# Mutating a nanobody against the copper chaperone CopZ

The binder covered a mostly helical face of CopZ, a copper chaperone from Bacillales. An acidic helix lay on one side of this surface, and a histidine and a pair of cysteines on the other. All structures and binding effects here were computed, not observed.

Target sequence: MQNITLKVEGMSCNHCVNAVEGAVGKLGASAKVNLAGKSVAVEYDETKVSAAAIKEAIEDQGYDVVGE

Starting nanobody: QVQLVESGGGLVQAGDSLRLACAASGITDGYLIMGWFRQAPGKEREYIARIGAKHGRAYYADSVKGRYTISRDNAKNTAYLQMNSLKPEDTANYYCAAEKKGYYLEPEEYYDYWGQGTQVTVSS

In silico complex, binder last:
Amino acid sequence: MQNITLKVEGMSCNHCVNAVEGAVGKLGASAKVNLAGKSVAVEYDETKVSAAAIKEAIEDQGYDVVGE
Amino acid sequence: QVQLVESGGGLVQAGDSLRLACAASGITDGYLIMGWFRQAPGKEREYIARIGAKHGRAYYADSVKGRYTISRDNAKNTAYLQMNSLKPEDTANYYCAAEKKGYYLEPEEYYDYWGQGTQVTVSS
């Protein structure tokens, strides 16, 4: 299990929380969005899911992963 | 403004395959999240599939999982829906939809842009 915190731009409303957490959840990982902090905390099993896949899933919802 | 044009609908027989296309125009930068919905006569519009904006991650409704494949060609700003093993129950008007930012992973009708629809009729 690994924990990472991603910096994500473009998240300005409560609805984006559902899209981001849902997309990460479909990979079998767990995400918590911090809207005020512009961040997403992710817990995942690195033997099953890559950090790259998690970043791609978030970006596919139209938000920008700009760092870790 | 973004405009969506569906194509590829028609009359087919049960067991046939059909490929729908949704061409997006009016995009100035980036890529859209794109999805497919359908509405059978007398029924509410039903979510079918969604494809992510940049990397193309696909999501499917349970009712079509295993029979339909969504894909995209980013150079053409076009999403495709490959429909296999068609059944008379798949008869519907098929709508393309798009949005710039995701609000729900499996939205019912939470999209910014909609096409006019393309009819698919599957005869027994």

Numbering ran sequentially along each chain. Initially, the binder's CDR2 loop gathered around target D60, while CDR3 reached target H15, K26 and Q61 to Y63. All mutations were in the binder, and each mutant was compared with the best design so far, the parent sequence.

## 1. G56L

With G56L applied, predicted binding weakened sharply. The backbone of this CDR2 glycine had hydrogen-bonded to target D60. The mutant could not be placed reliably, leaving the cause unclear.

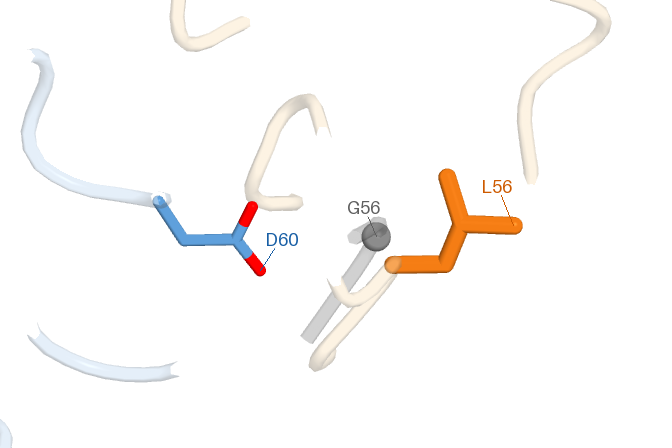
G56L overlaid on the parent pose near target D60, with the old side chain gray, the new one orange and target residues blue. These views use one predicted model apiece and draw its polar contacts as dashes; a bond that most other predictions lack is treated as absent in the text.

## 2. K101D

For K101D in CDR3, the computed verdict was strongly unfavorable. The lysine had hydrogen-bonded to the backbone of target G62 and rested against Y63. No dependable complex emerged, perhaps because a short carboxylate cannot donate that bond.

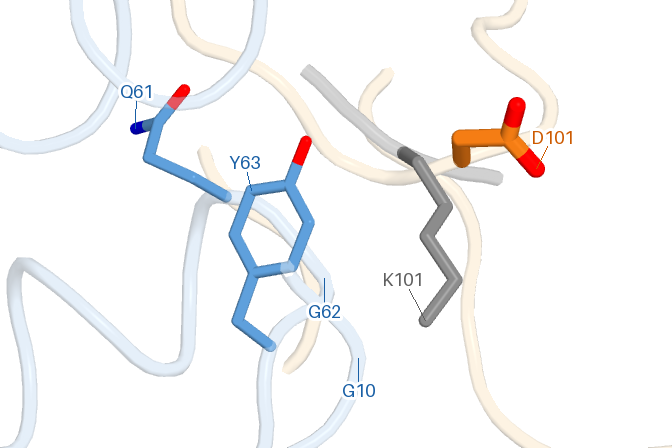
K101D overlaid on the parent pose near target G10, Q61, G62 and Y63.

## 3. R57F, K100R, K101N, Y104D

After these mutations, predicted affinity was essentially neither gained nor lost. Binder F57 added contacts with target A53, E56 and D60, R100 remained peripheral, and N101 kept the lysine's contacts. Binder D104 gave up target H15, and binder A53 lost a hydrogen bond to target D60. Gains and losses may have cancelled.

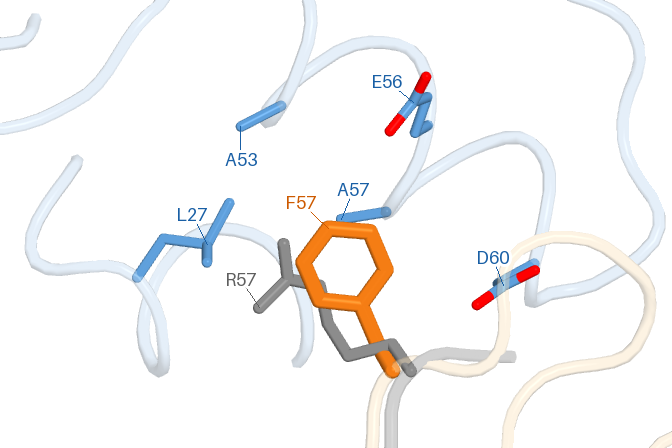
R57F beside target L27, A53, E56, A57 and D60.

## 4. K101N

With K101N alone, modelled binding weakened greatly. No trustworthy pose remained, although asparagine had reached target G62 and Y63 in mutant 3. Its tolerance apparently depended on the accompanying mutations.

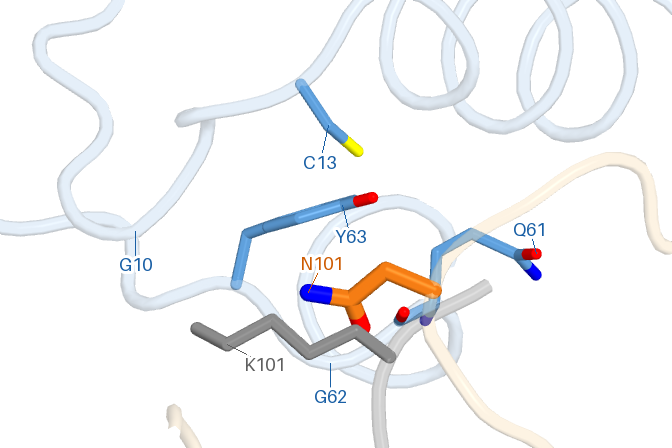
K101N near target G10, C13, Q61, G62 and Y63.

## 5. Y59R

The prediction for Y59R was strongly unfavorable. The CDR2 tyrosine had lain against target K26, and the mutant's placement was uncertain. Swapping a ring for a positive charge beside a lysine plausibly introduced repulsion.

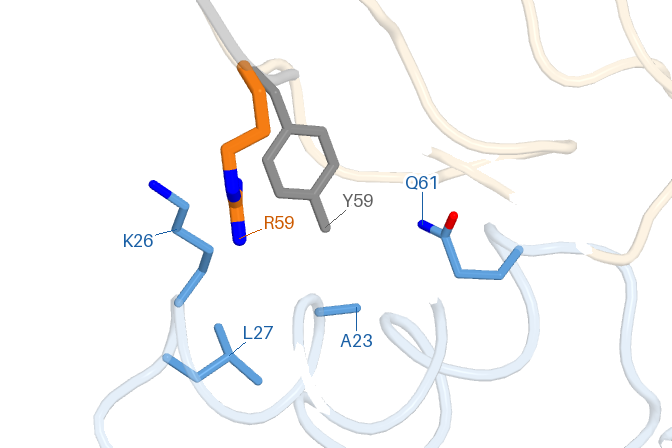
Y59R overlaid on the parent pose near target A23, K26, L27 and Q61.

## 6. R57F, Y104D

As a result of R57F and Y104D, predicted affinity was gained, and this mutant became the parent sequence. Binder F57 kept the arginine's contacts with target L27 and A57 and its backbone bond to D60, while spreading onto target A53, E56 and D60. A nonpolar ring probably suited this leucine and alanine patch. Binder D104 lost the tyrosine's hold on target H15 and only grazed N18 and A19. Neither mutation was isolated.

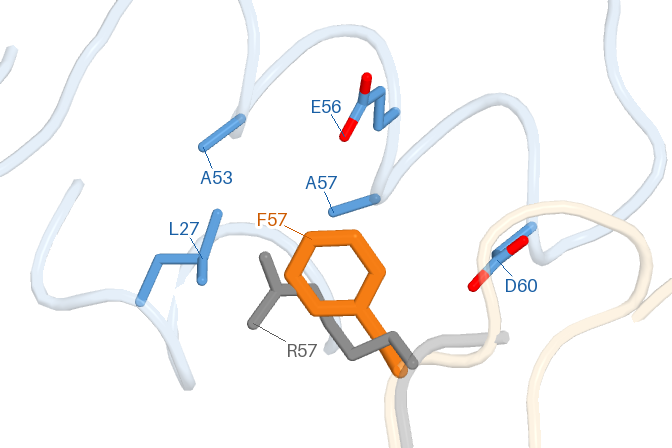
R57F beside target L27, A53, E56, A57 and D60.

## 7. G56R, G102Y, D104N, Y110N

When these mutations were applied, computed binding weakened severely, without a credible pose. Binder G56 had bonded to target D60, G102 to Q61 and Y63, and Y110 to H15, while D104 had been marginal. Crowding at the glycines or loss of the tyrosine could have been responsible.

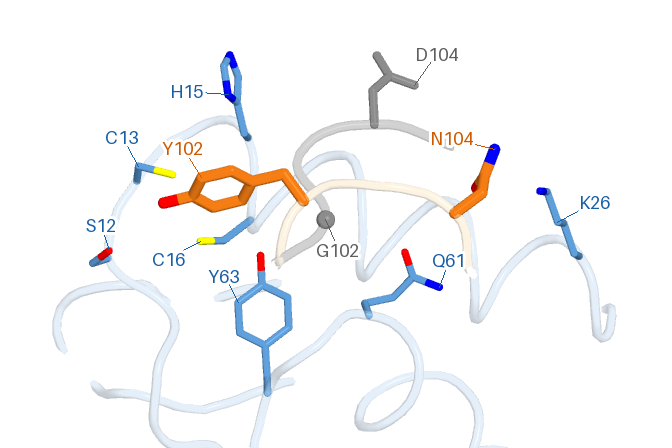
G102Y and D104N near target C13, H15, C16, Q61 and Y63.

## 8. G52D, Y103A, L105S, Y110D

The modelled verdict on this set was heavily unfavorable, and its binding mode was unresolved. Binder Y103 had covered target C13 and H15, L105 had met G22, A23 and K26, and Y110 had held H15. Smaller side chains probably stripped away that coverage, while G52D may have brought a repelling charge near target D60.

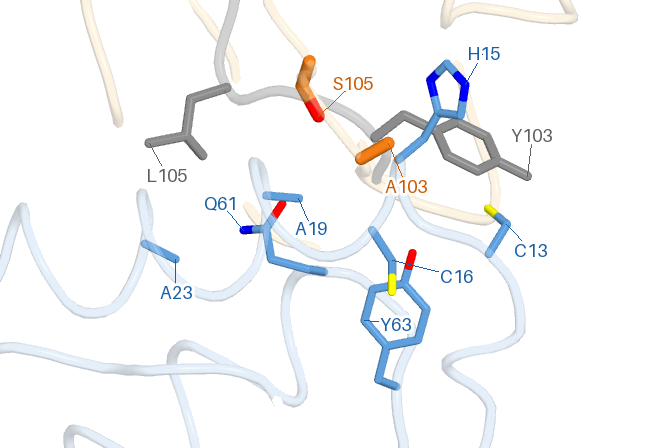
Y103A and L105S overlaid on the parent pose near target C13, H15, C16 and A23.

## 9. Y103L, Y110K

With Y103L and Y110K, much predicted affinity was lost. Both CDR3 tyrosines had touched target H15, with Y110 also hydrogen-bonding to it. The mutant found no convincing position, and the two effects could not be separated.

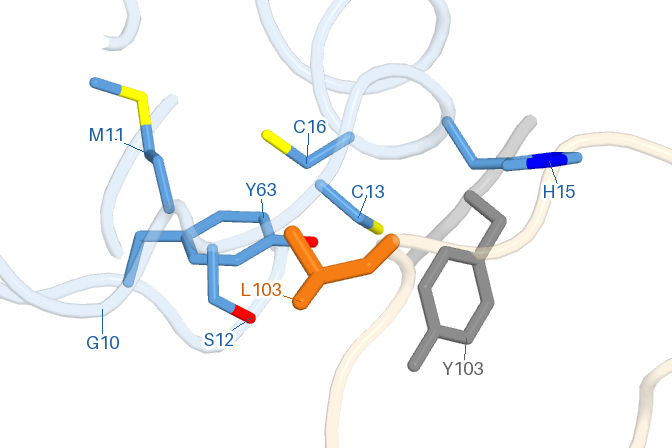
Y103L overlaid on the parent pose near target C13, H15, C16 and Y63.

## 10. G56L, E99M, K101Y, G102A

When this combination was applied, predicted binding strengthened, and it became the parent sequence. Binder L56 kept the backbone bond to target D60 and added side-chain contact with E56, A57 and D60. Binder Y101 traded the lysine's hydrogen bond for a ring lying across target G10, G62 and Y63. Binder A102 preserved the backbone bonds to target Q61 and Y63 and fitted against Q61, while M99 made no lasting contact.

Nearby, binder K54 settled against target E56, E59 and D60, as H55 released E56 and E59 and binder R50 lost its bond to target Q61. Since G56L alone had fared badly, its effect evidently depended on context.

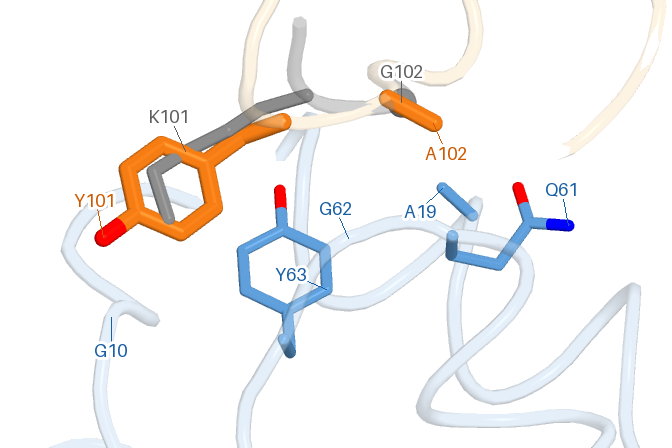
G102A and K101Y beside target G10, A19, Q61, G62 and Y63.

## 11. R50Y, A53P, Y59N, L105H

The computed verdict on these mutations was strongly unfavorable, with no reliable pose. Binder R50 and L105 had been marginal, but Y59 had met target K26 and Q61, and binder A53 had bonded through its backbone to target D60. Proline lacks a backbone NH, making A53P a plausible but unproven cause.

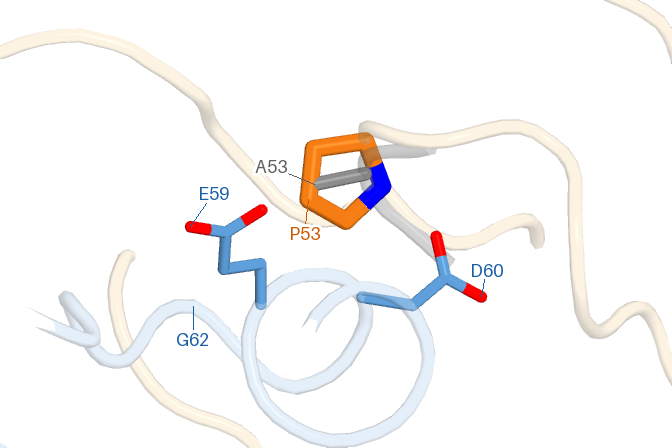
A53P near target E59, D60 and G62.

## 12. Y103L

As a result of Y103L, modelled affinity was gained, and the mutation entered the parent sequence. Leucine stayed against target H15 and C16 but let go of C13. Binder Y110 gained contact with target H15 as D104 lost its bonds there, so the smaller side chain may have let CDR3 resettle. This cast suspicion on Y110K in mutant 9, although that parent differed.

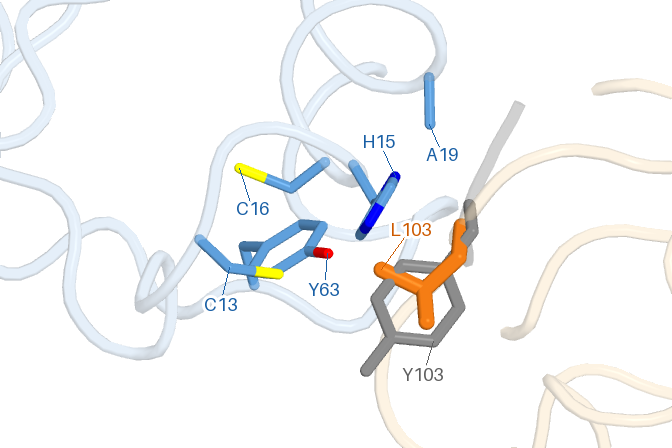
Y103L beside target C13, H15, C16, A19 and Y63.

## 13. F57L

With F57L applied, predicted binding weakened, and the parent was kept. Leucine retained target A23, K26 and the backbone bond to D60, but lost L27 and A57. It seemed too small to span the patch the ring had covered.

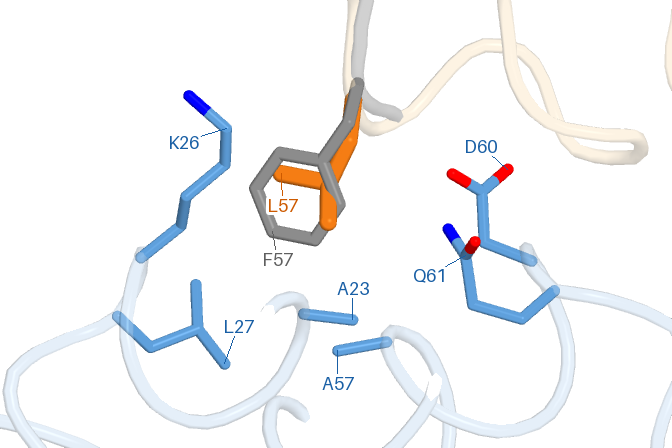
F57L beside target A23, K26, L27, A57 and D60.

## 14. L56G

For the reversion L56G, the prediction was strongly unfavorable. The backbone bond to target D60 survived, but the side-chain contacts with E56, A57 and D60 vanished, as did binder K54's salt bridge to target E59. Binder R50 and H55 regained their earlier bonds without compensating. In this background, leucine appeared both to cover the helix and to position K54.

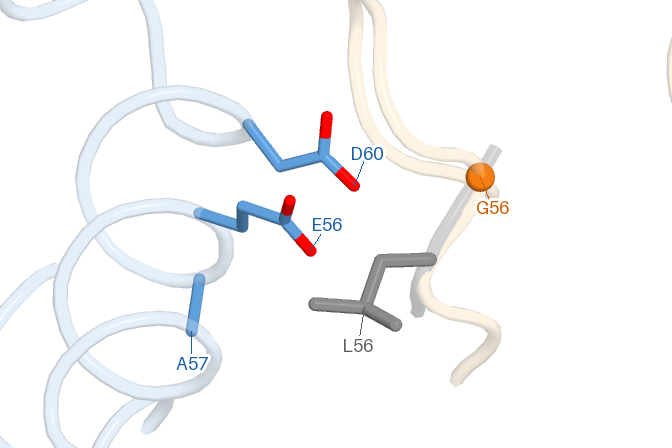
L56G beside target E56, A57 and D60.

## 15. K54V

Through K54V, much computed affinity was lost. Valine kept its contacts with target D60 but lost E56 and the salt bridge to E59. This acidic stretch apparently favored a long, positively charged partner.

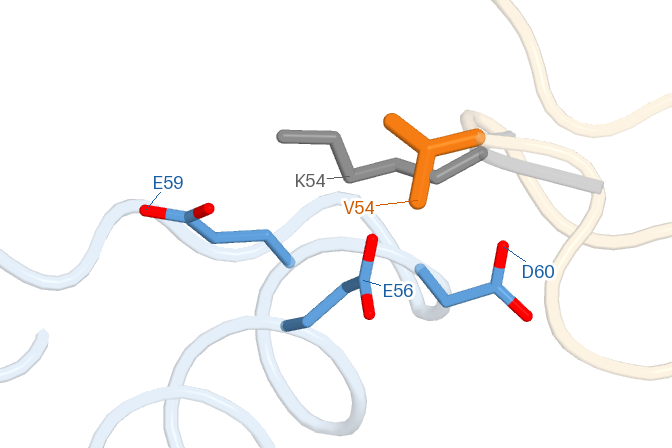
K54V beside target E56, E59 and D60.

## 16. D104F

With D104F, modelled binding weakened markedly. The aspartate had only brushed target H15 and N18. Phenylalanine pressed against H15, but binder Y110 lost its hydrogen bond there, L103 left target C16, and binder K54 lost its salt bridge. The ring probably displaced more useful contacts than it supplied.

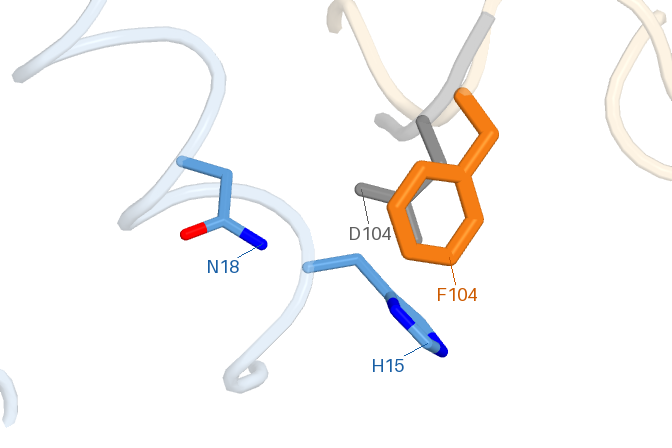
D104F beside target H15 and N18.

## What the predictions favored

Mutant 12 was the best overall, carrying G56L, R57F, E99M, K101Y, G102A, Y103L and Y104D. It was predicted to bind far better than the starting design, in a confidently modelled complex.

Final nanobody: QVQLVESGGGLVQAGDSLRLACAASGITDGYLIMGWFRQAPGKEREYIARIGAKHLFAYYADSVKGRYTISRDNAKNTAYLQMNSLKPEDTANYYCAAMKYALDLEPEEYYDYWGQGTQVTVSS

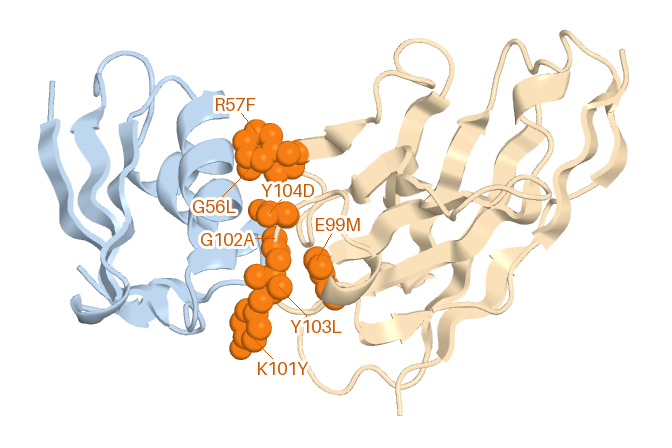
The final complex, with the target pale blue, the binder pale orange and side chains that differ from the start as orange spheres.

In CDR2, the predictions favored a backbone that hydrogen-bonded to target D60 along binder positions 53 to 57. They preferred a long cation at 54 for target E59, leucine at 56 against the helix, and an aromatic ring at 57 over target A23, K26, L27 and A57. Binder Y59 met target K26 and Q61.

In CDR3, the favored design had tyrosine at 101 over target G10, G62 and Y63, and a small residue at 102 bonding through its backbone to Q61 and Y63, though neither was isolated. Binder L103 covered target H15 and C16, while Y110 hydrogen-bonded to H15.

The predictions argued against shrinking binder positions 54, 56 or 57 in the final design, and against placing aspartate at 101, a positive charge at 59 or a bulky ring at 104. Replacing Y110 also looked risky, although it was only tried alongside other mutations.